Antibody design against a ParB N-terminal domain-containing protein

The target is a ParB N-terminal domain-containing protein from Enterobacterales: MIKYCFNDKSVSFKLADLTYTKKLPTNFQISKKYTQIKSTILAIGLVEPILVFIDRTDNSVKILDGHLRVEALKDLGEDKVNCLISTTYDTYTPNKKLTG

The starting antibody Fv, with heavy (HC) and light (LC) chains each numbered sequentially: VH: EVQLQESGPSLVKPSQTLSLTCSVTGDSIDYHPWSWIRKFPGNKLEYMGYIDYKGETIYHPSLKSRISITRDTSKNQYYLQLNSVTTEDTATYYCAREGLEYWGQGTSVTVSS VL: DIVLTQSPATLSVTPGDSVSLSCRASQSVILVLHWYQQKSHESPRLLIKYADQLASGIPSRFSGSGSGTDFTLSINSVETEDFGMYFCQQVLNYPSTFGGGTKLEIK

The two are predicted to dock like this:
């Protein structure tokens, strides 16, 4: 069982500085899920921060979770987004024992 | 509260190996990356390297041929070895946890004949 | 290596003055830059993480700003305990690197 630790405060990153870790489906922008994400952000804002990690293999800030929310923020003309940064490891430690 | 404490010799002769220990209390070393940093005379800081929970290390390129960072999880300790030291390795050595909010007090090491 | 250039090298001030310390990176470190204070005979003390986030227990007179290559540490109304060395550190590109430091000293 893997456990991620995160910084206790969010950090505001420029959207342009975030690197995607997934390819989004073609035409995701017309999907019901994406439309609902944009509507929710317009109505009540971004409730949960985007989860990111600093990838030491290529020295980038990568999205761990929140790709569609990042796209929605870009569509809405935002420049920055609050992110929580993983403080523990790389993204490939799903079976590492965590003690402490 | 997380606490780190460096220990080892304060004087090492040129060409010998510098060996330091960092003892950690209040946290498990199995969980985070743990670093060694040194401060030269003249207030210059150098990040020497770290060891992560998988036992994998990243070292400063200028030290890569001479440095070894290891750990003993049963003692909750991690270690620095620096081979073939010269007077240019004279510095205060610190251990620190990733995030660098927890530092040891530092240990002064002089390399001299 | 990413080179961090801190300026000025020395800053002489009277307690009560407000000051700004500069750190310039040779290439973008995005926001992954930390600031430390180190007083004589003490370990470095984390002040600011990720460019502008105040570390736990640090007085609110300290603040950080900047992104990319240009970063600033500000101290509003310097107190006598603030004199010492200040370092920036980038943690985006490994191996991590530190700036050369700014000495804050009493005028």
């Amino acid at each position: 069982m893997i456990k991620y630790c995160f910084n206790d405060k969010s950090v505001s990153f420029k959207l342009a500085d975030l690197t995607y870790t997934k390819k989004l489906p073609t035409n995701f922008q017309i999907s019901k899920k994406y439309t609902q994400i944009k509507s929710t952000i317009l109505a009540i804002g971004l409730v949960e921060p985007i989860l990111v990690f600093i990838d030491r293999t290529d020295n980038s800030v990568k999205i761990l979770d929140g790709h569609l929310r990042v796209e929605a923020l870009k569509d809405l003309g935002e420049d920055k987004v609050n992110c929580l940064i993983s403080t523990t490891y790389d993204t490939y430690t799903p079976n590492k024992k965590l003690t402490g | 509260e997380v606490q780190l404490q460096e220990s080892g010799p304060s004087l090492v002769k040129p060409s010998q190996t510098l060996s330091l220990t960092c003892s950690v209390t209040g946290d498990s070393i199995d969980y985070h990356p743990w670093s060694w940093i040194r401060k030269f005379p003249g207030n210059k800081l150098e990040y020497m390297g770290y060891i992560d929970y998988k036992g994998e290390t990243i070292y400063h390129p200028s030290l890569k041929s001479r440095i070894s960072i290891t750990r003993d999880t049963s003692k909750n300790q991690y270690y620095l070895q620096l081979n073939s030291v010269t007077t240019e390795d004279t510095a205060t050595y610190y251990c620190a946890r990733e995030g660098l909010e927890y530092w040891g007090q530092g240990t002064s090491v002089t390399v001299s004949s | 290596d990413i080179v961090l250039t801190q300026s000025p090298a020395t800053l002489s001030v009277t307690p009560g003055d407000s000051v700004s310390l500069s750190c310039r990176a040779s290439q973008s470190v995005i926001l992954v830059l930390h600031w430390y204070q180190q007083k004589s005979h003490e370990s470095p003390r984390l002040l600011i993480k990720y460019a502008d986030q105040l570390a736990s227990g640090i007085p609110s007179r300290f603040s950080g700003s900047g992104s990319g290559t240009d970063f600033t540490l500000s101290i509003n109304s310097v107190e006598t305990e603030d004199f010492g060395m200040y370092f920036c550190q980038q943690v985006l590109n490994y191996p991590s690197t530190f700036g050369g430091g700014t000495k804050l000293e009493i005028k």

All structures and binding effects here are computed predictions, not laboratory measurements.

The first step combines HC D30Y, HC Y53D, LC I30L and LC Y50D. HC D30 has no steady contact, HC Y53 hydrogen-bonds to target T93, LC I30 rests against target F13 and D17, and LC Y50 covers target V11 and I85. The set is predicted to impair binding. No reliable pose emerges, though placing a charge against nonpolar side chains may contribute. The start remains the working design.

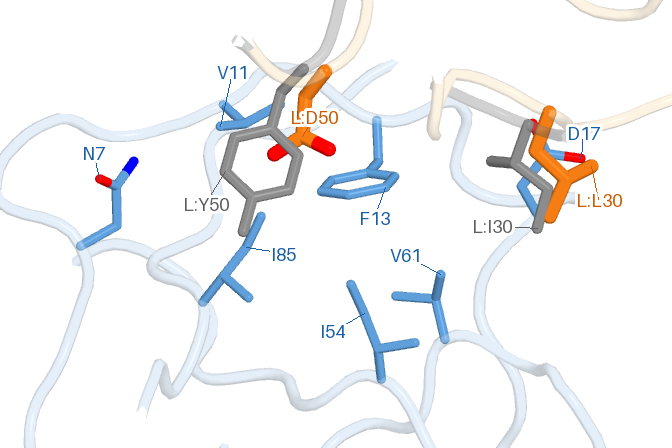
LC Y50D and I30L overlaid on the earlier pose, with old side chains gray, new ones orange, and target residues including V11, F13 and I85 blue. Throughout, dashed lines are the polar contacts of just the one model drawn; the text counts only contacts that most of the models share.

Next come HC S28G, HC Y31L, LC L31K and LC Y50K. HC S28 has no lasting contact, HC Y31 grazes target K3 and T88, LC L31 lies against target F13, and LC Y50 against target V11 and I85. This variant is expected to be a weaker binder. Its placement is uncertain, but lysines plausibly suit that hydrophobic patch poorly.

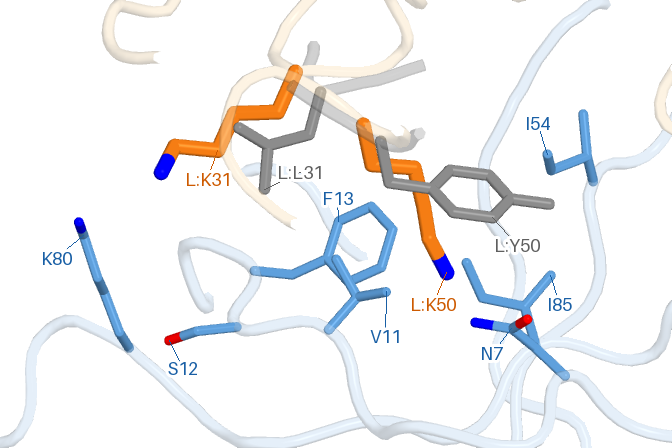
LC Y50K and L31K overlaid near target V11, F13 and I85.

The third step joins HC Y31S and Y53R, at the tyrosines near target T88 and T93, with LC Q53N and N93K. LC Q53 hydrogen-bonds to target N7 and the S10 backbone and leans on K9, while LC N93 hydrogen-bonds to target N59. The modelled interface deteriorates. Without a dependable pose, no single change can be blamed.

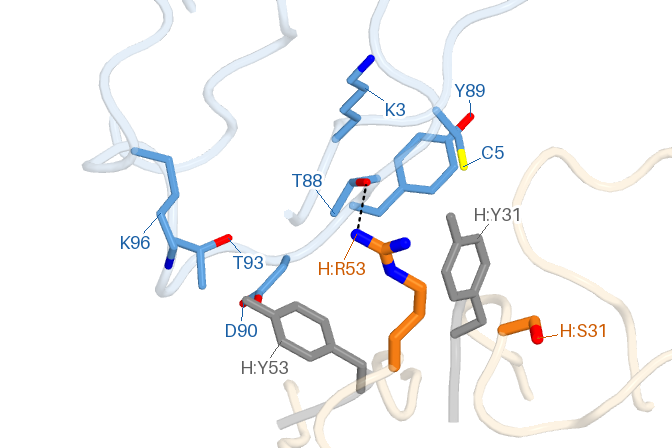
HC Y53R and Y31S with target T88, D90 and T93.

Another combination brings HC Y31N and Y53R, at those same tyrosines, together with LC L31F and V32I, where the old residues touch target F13 and I54 respectively. These changes are predicted to impair binding. The pose is too doubtful for contacts to explain why.

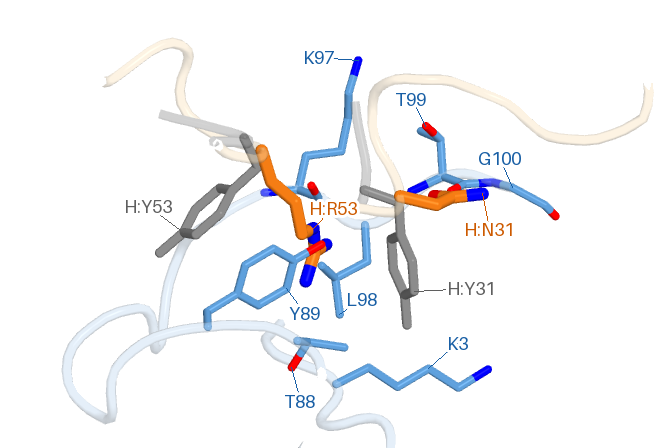
HC Y53R and Y31N overlaid near target K3, T88 and Y89.

HC D30P then accompanies LC I30Q, Y50H and L92F. HC D30 lacks a steady partner, LC I30 and Y50 cover the target patch around F13 and V11, and LC L92 meets target N59 and S60. A weaker binder is expected. Again no trustworthy pose forms; added polarity over the hydrophobic patch is one possible cause.

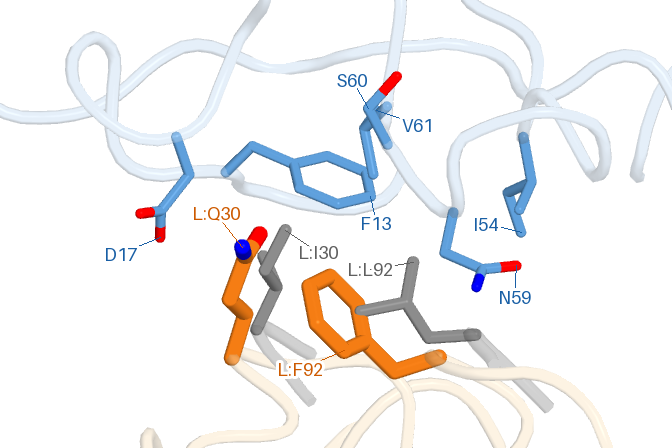
LC L92F and I30Q overlaid near target F13, D17 and N59.

Still from the starting sequence, HC P33E replaces a proline that only brushes target T88. The modelled interface improves, and this becomes the working design. In a shifted pose, the glutamate rests on target T88 and forms a salt bridge with R56. Pairing opposite charges is the likely benefit.

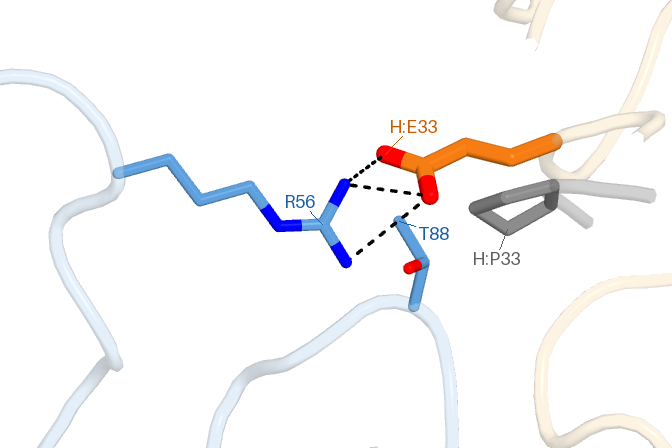
HC P33E with target R56 and T88.

LC Q53V replaces a glutamine that by now only skims target D8 through V11. The change is predicted to improve binding and is kept. Valine sits against target K9, perhaps using the lysine's hydrocarbon stem to make a snug contact where the flexible glutamine had loose ones.

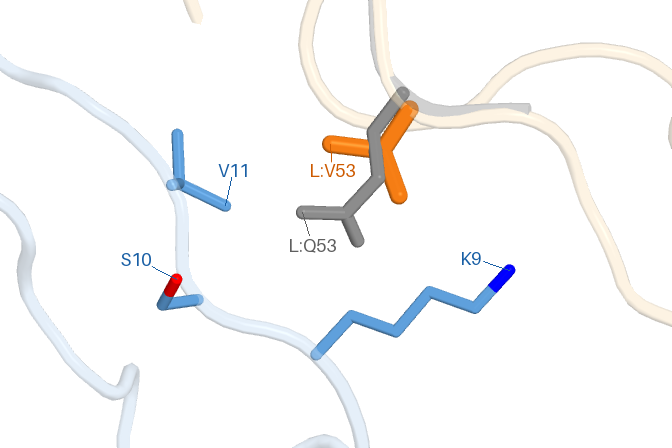
LC Q53V near target K9, S10 and V11, with the old binder overlaid on the new pose.

LC L31V shortens a side chain lying against target F13. The result is expected to be a stronger binder and is carried forward. Valine keeps that contact as the pose shifts. A compact hydrophobic group may seat better, though the contacts alone do not explain the gain.

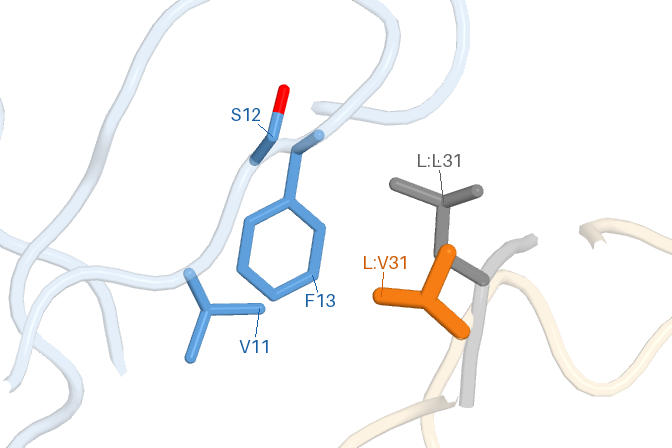
LC L31V with target V11, S12 and F13.

With HC E33V, valine replaces the glutamate paired with target R56. The modelled interface deteriorates, so glutamate stays. Valine finds no steady partner, the pose moves, and LC L92 leaves target N59. New LC backbone hydrogen bonds to target K9 and R56 apparently cannot offset these losses.

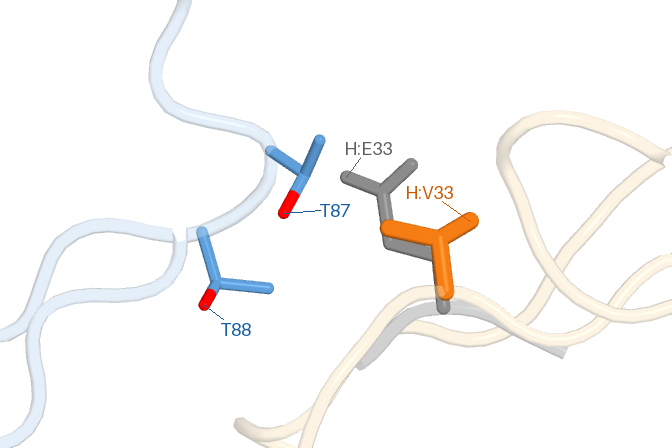
HC E33V near target T87 and T88, with the old binder overlaid on the new pose.

LC L92T changes the leucine resting on target N59. It is predicted to impair binding greatly and is dropped. Threonine hydrogen-bonds to that asparagine, and in the shifted pose LC I30 reaches target S60. The new bond probably gains little over bonding to water, while leucine's larger nonpolar surface is lost.

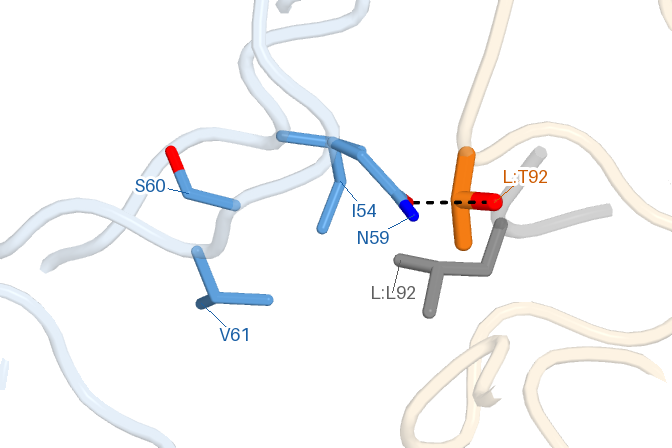
LC L92T with target I54, N59 and S60.

HC E33D shortens the acidic partner of target R56. Predicted binding is about the same, and glutamate is retained. Aspartate loses the salt bridge and merely grazes target Y89, while the LC L54 backbone gains a hydrogen bond to target K9. Since proline and valine fare worse than glutamate, nearby negative charge may matter more than the direct bridge.

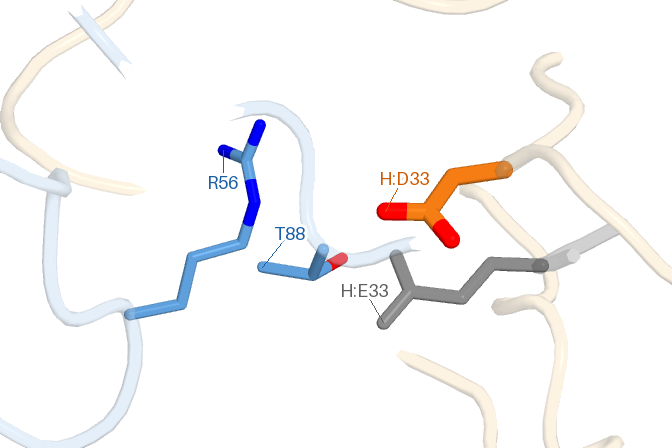
HC E33D with target R56 and T88.

HC Y31V removes a ring that now lies against target P94. The modelled interface holds roughly level, and the working design stands. Valine makes no steady contact; the pose shifts and the LC L54 backbone bonds to target K9. The ring's contact seems dispensable.

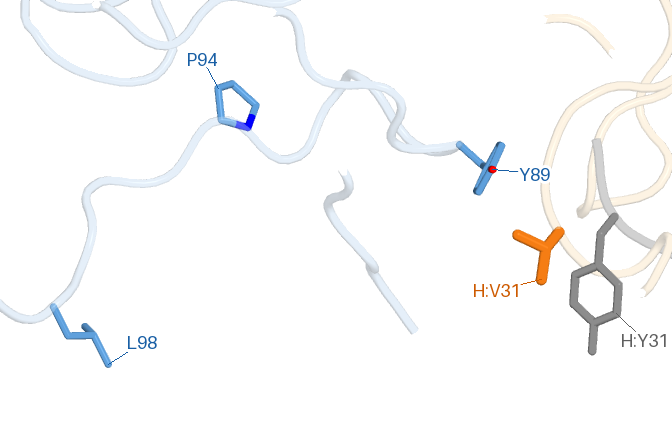
HC Y31V with target Y89, P94 and L98.

HC Y31F takes only the hydroxyl from that tyrosine beside target P94. A comparable binder is expected, so tyrosine stays. The pose moves, phenylalanine has no lasting partner, and LC Y50 gains a hydrogen bond to target N7, which may compensate.

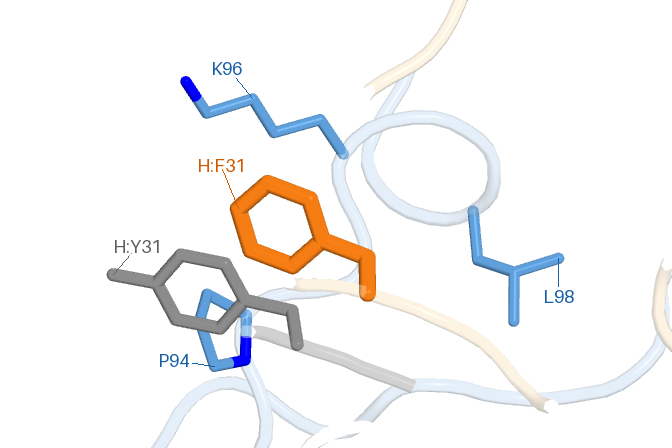
HC Y31F with target P94, K96 and L98.

LC N93Q lengthens an amide side chain touching target N59. The change is predicted to make little difference and is not kept. The pose adjusts and the LC L54 backbone bonds to target K9, but glutamine holds the original contact, presumably because its chemistry is so similar.

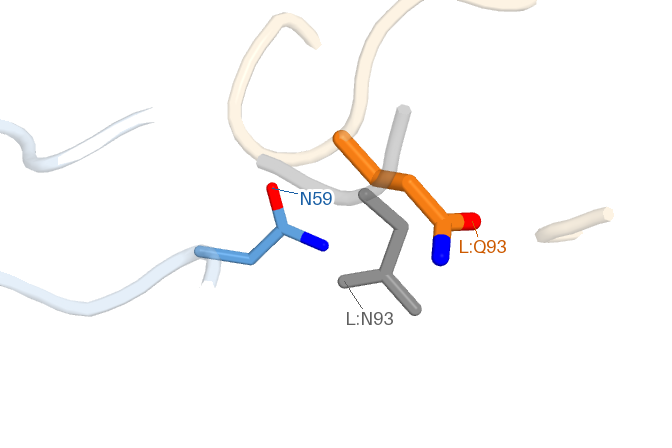
LC N93Q with target N59.

HC Y31M puts a flexible chain in place of the ring on target P94. The modelled interface is about as good as before, and tyrosine remains. Methionine settles against target Y89 in a shifted pose, again suggesting a tolerant position.

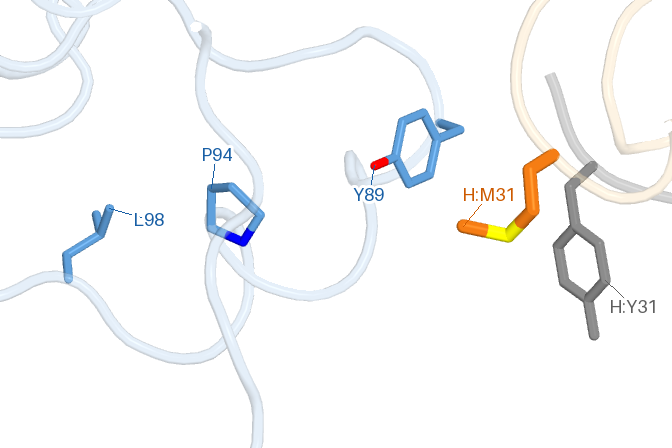
HC Y31M with target Y89, P94 and L98.

The next step combines HC Y50F with LC V91S, L92I and Y94L. Both tyrosines hydrogen-bond to target R56, with LC Y94 also lying against it; LC V91 has no steady contact, and LC L92 touches target N59. The variant is expected to be a stronger binder and becomes the working design. The pose shifts, leaving LC L94 against target R56 and LC I92 against target N59. HC F50 and LC S91 only brush target R56, the serine also grazing I54. The tyrosine hydrogen bonds thus appear unnecessary, but no single change can take the credit.

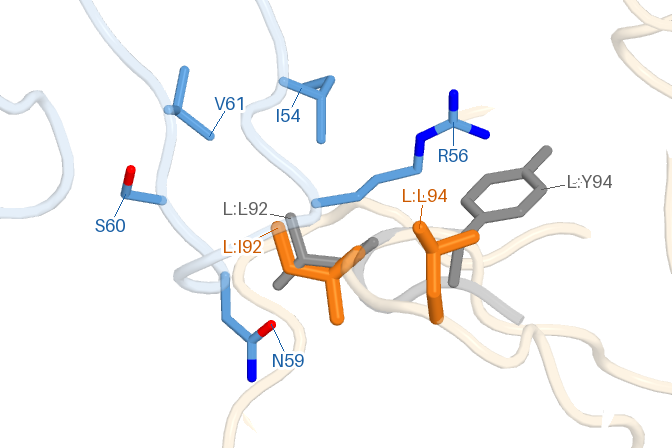
LC L92I and Y94L with target R56, N59 and S60.

LC I92S exchanges the isoleucine on target N59 for a small polar residue. This is predicted to impair binding, and isoleucine stays. Serine and the LC S28 backbone hydrogen-bond to target N59, LC I30 meets target S60, and LC L94 bonds backbone to backbone with target R56. As with threonine, polar contacts seem a poor substitute for nonpolar bulk.

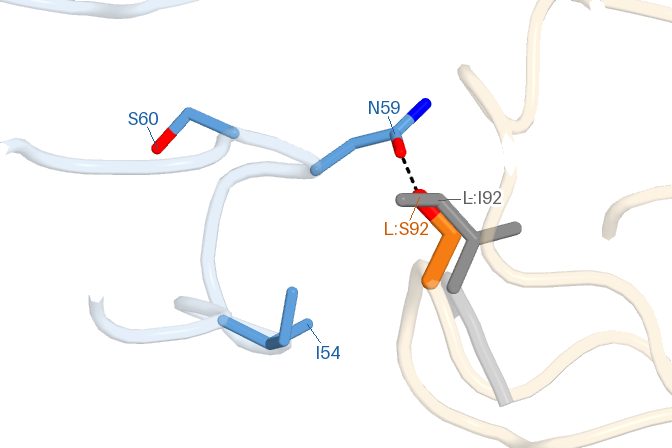
LC I92S with target I54, N59 and S60.

The best design carries HC P33E and Y50F with LC L31V, Q53V, V91S, L92I and Y94L. Its interface is confidently modelled, and it is expected to be a much stronger binder than the start.

Its sequence: VH: EVQLQESGPSLVKPSQTLSLTCSVTGDSIDYHEWSWIRKFPGNKLEYMGFIDYKGETIYHPSLKSRISITRDTSKNQYYLQLNSVTTEDTATYYCAREGLEYWGQGTSVTVSS VL: DIVLTQSPATLSVTPGDSVSLSCRASQSVIVVLHWYQQKSHESPRLLIKYADVLASGIPSRFSGSGSGTDFTLSINSVETEDFGMYFCQQSINLPSTFGGGTKLEIK

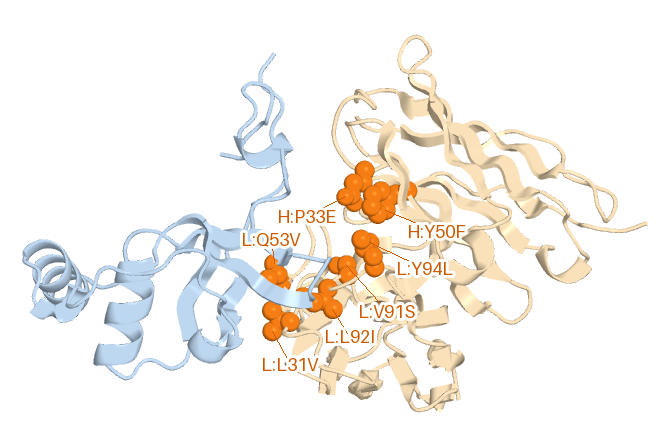
The final complex, with the target pale blue, the binder pale orange, and side chains that differ from the start as orange spheres.

The predictions favor a largely hydrophobic LC surface: LC I30 and V31 on target F13, LC V32 on target I54, LC Y50 over target V11 and I85, and LC V53 against target K9. They also favor leucine or isoleucine at LC 92 beside target N59, and an acidic residue at HC 33, where glutamate pairs with target R56 while LC L94 flanks that arginine. HC Y31, H32 and Y53 extend the interface to target Y89 and D90, although HC 31 accepts several nonpolar side chains and LC 93 accepts either amide.

The predictions argue against small polar residues at LC 92, even when they add hydrogen bonds, and against removing the charge at HC 33. Charged or more polar replacements over the target's hydrophobic patch also look unfavorable, though that evidence comes only from combined changes with uncertain poses.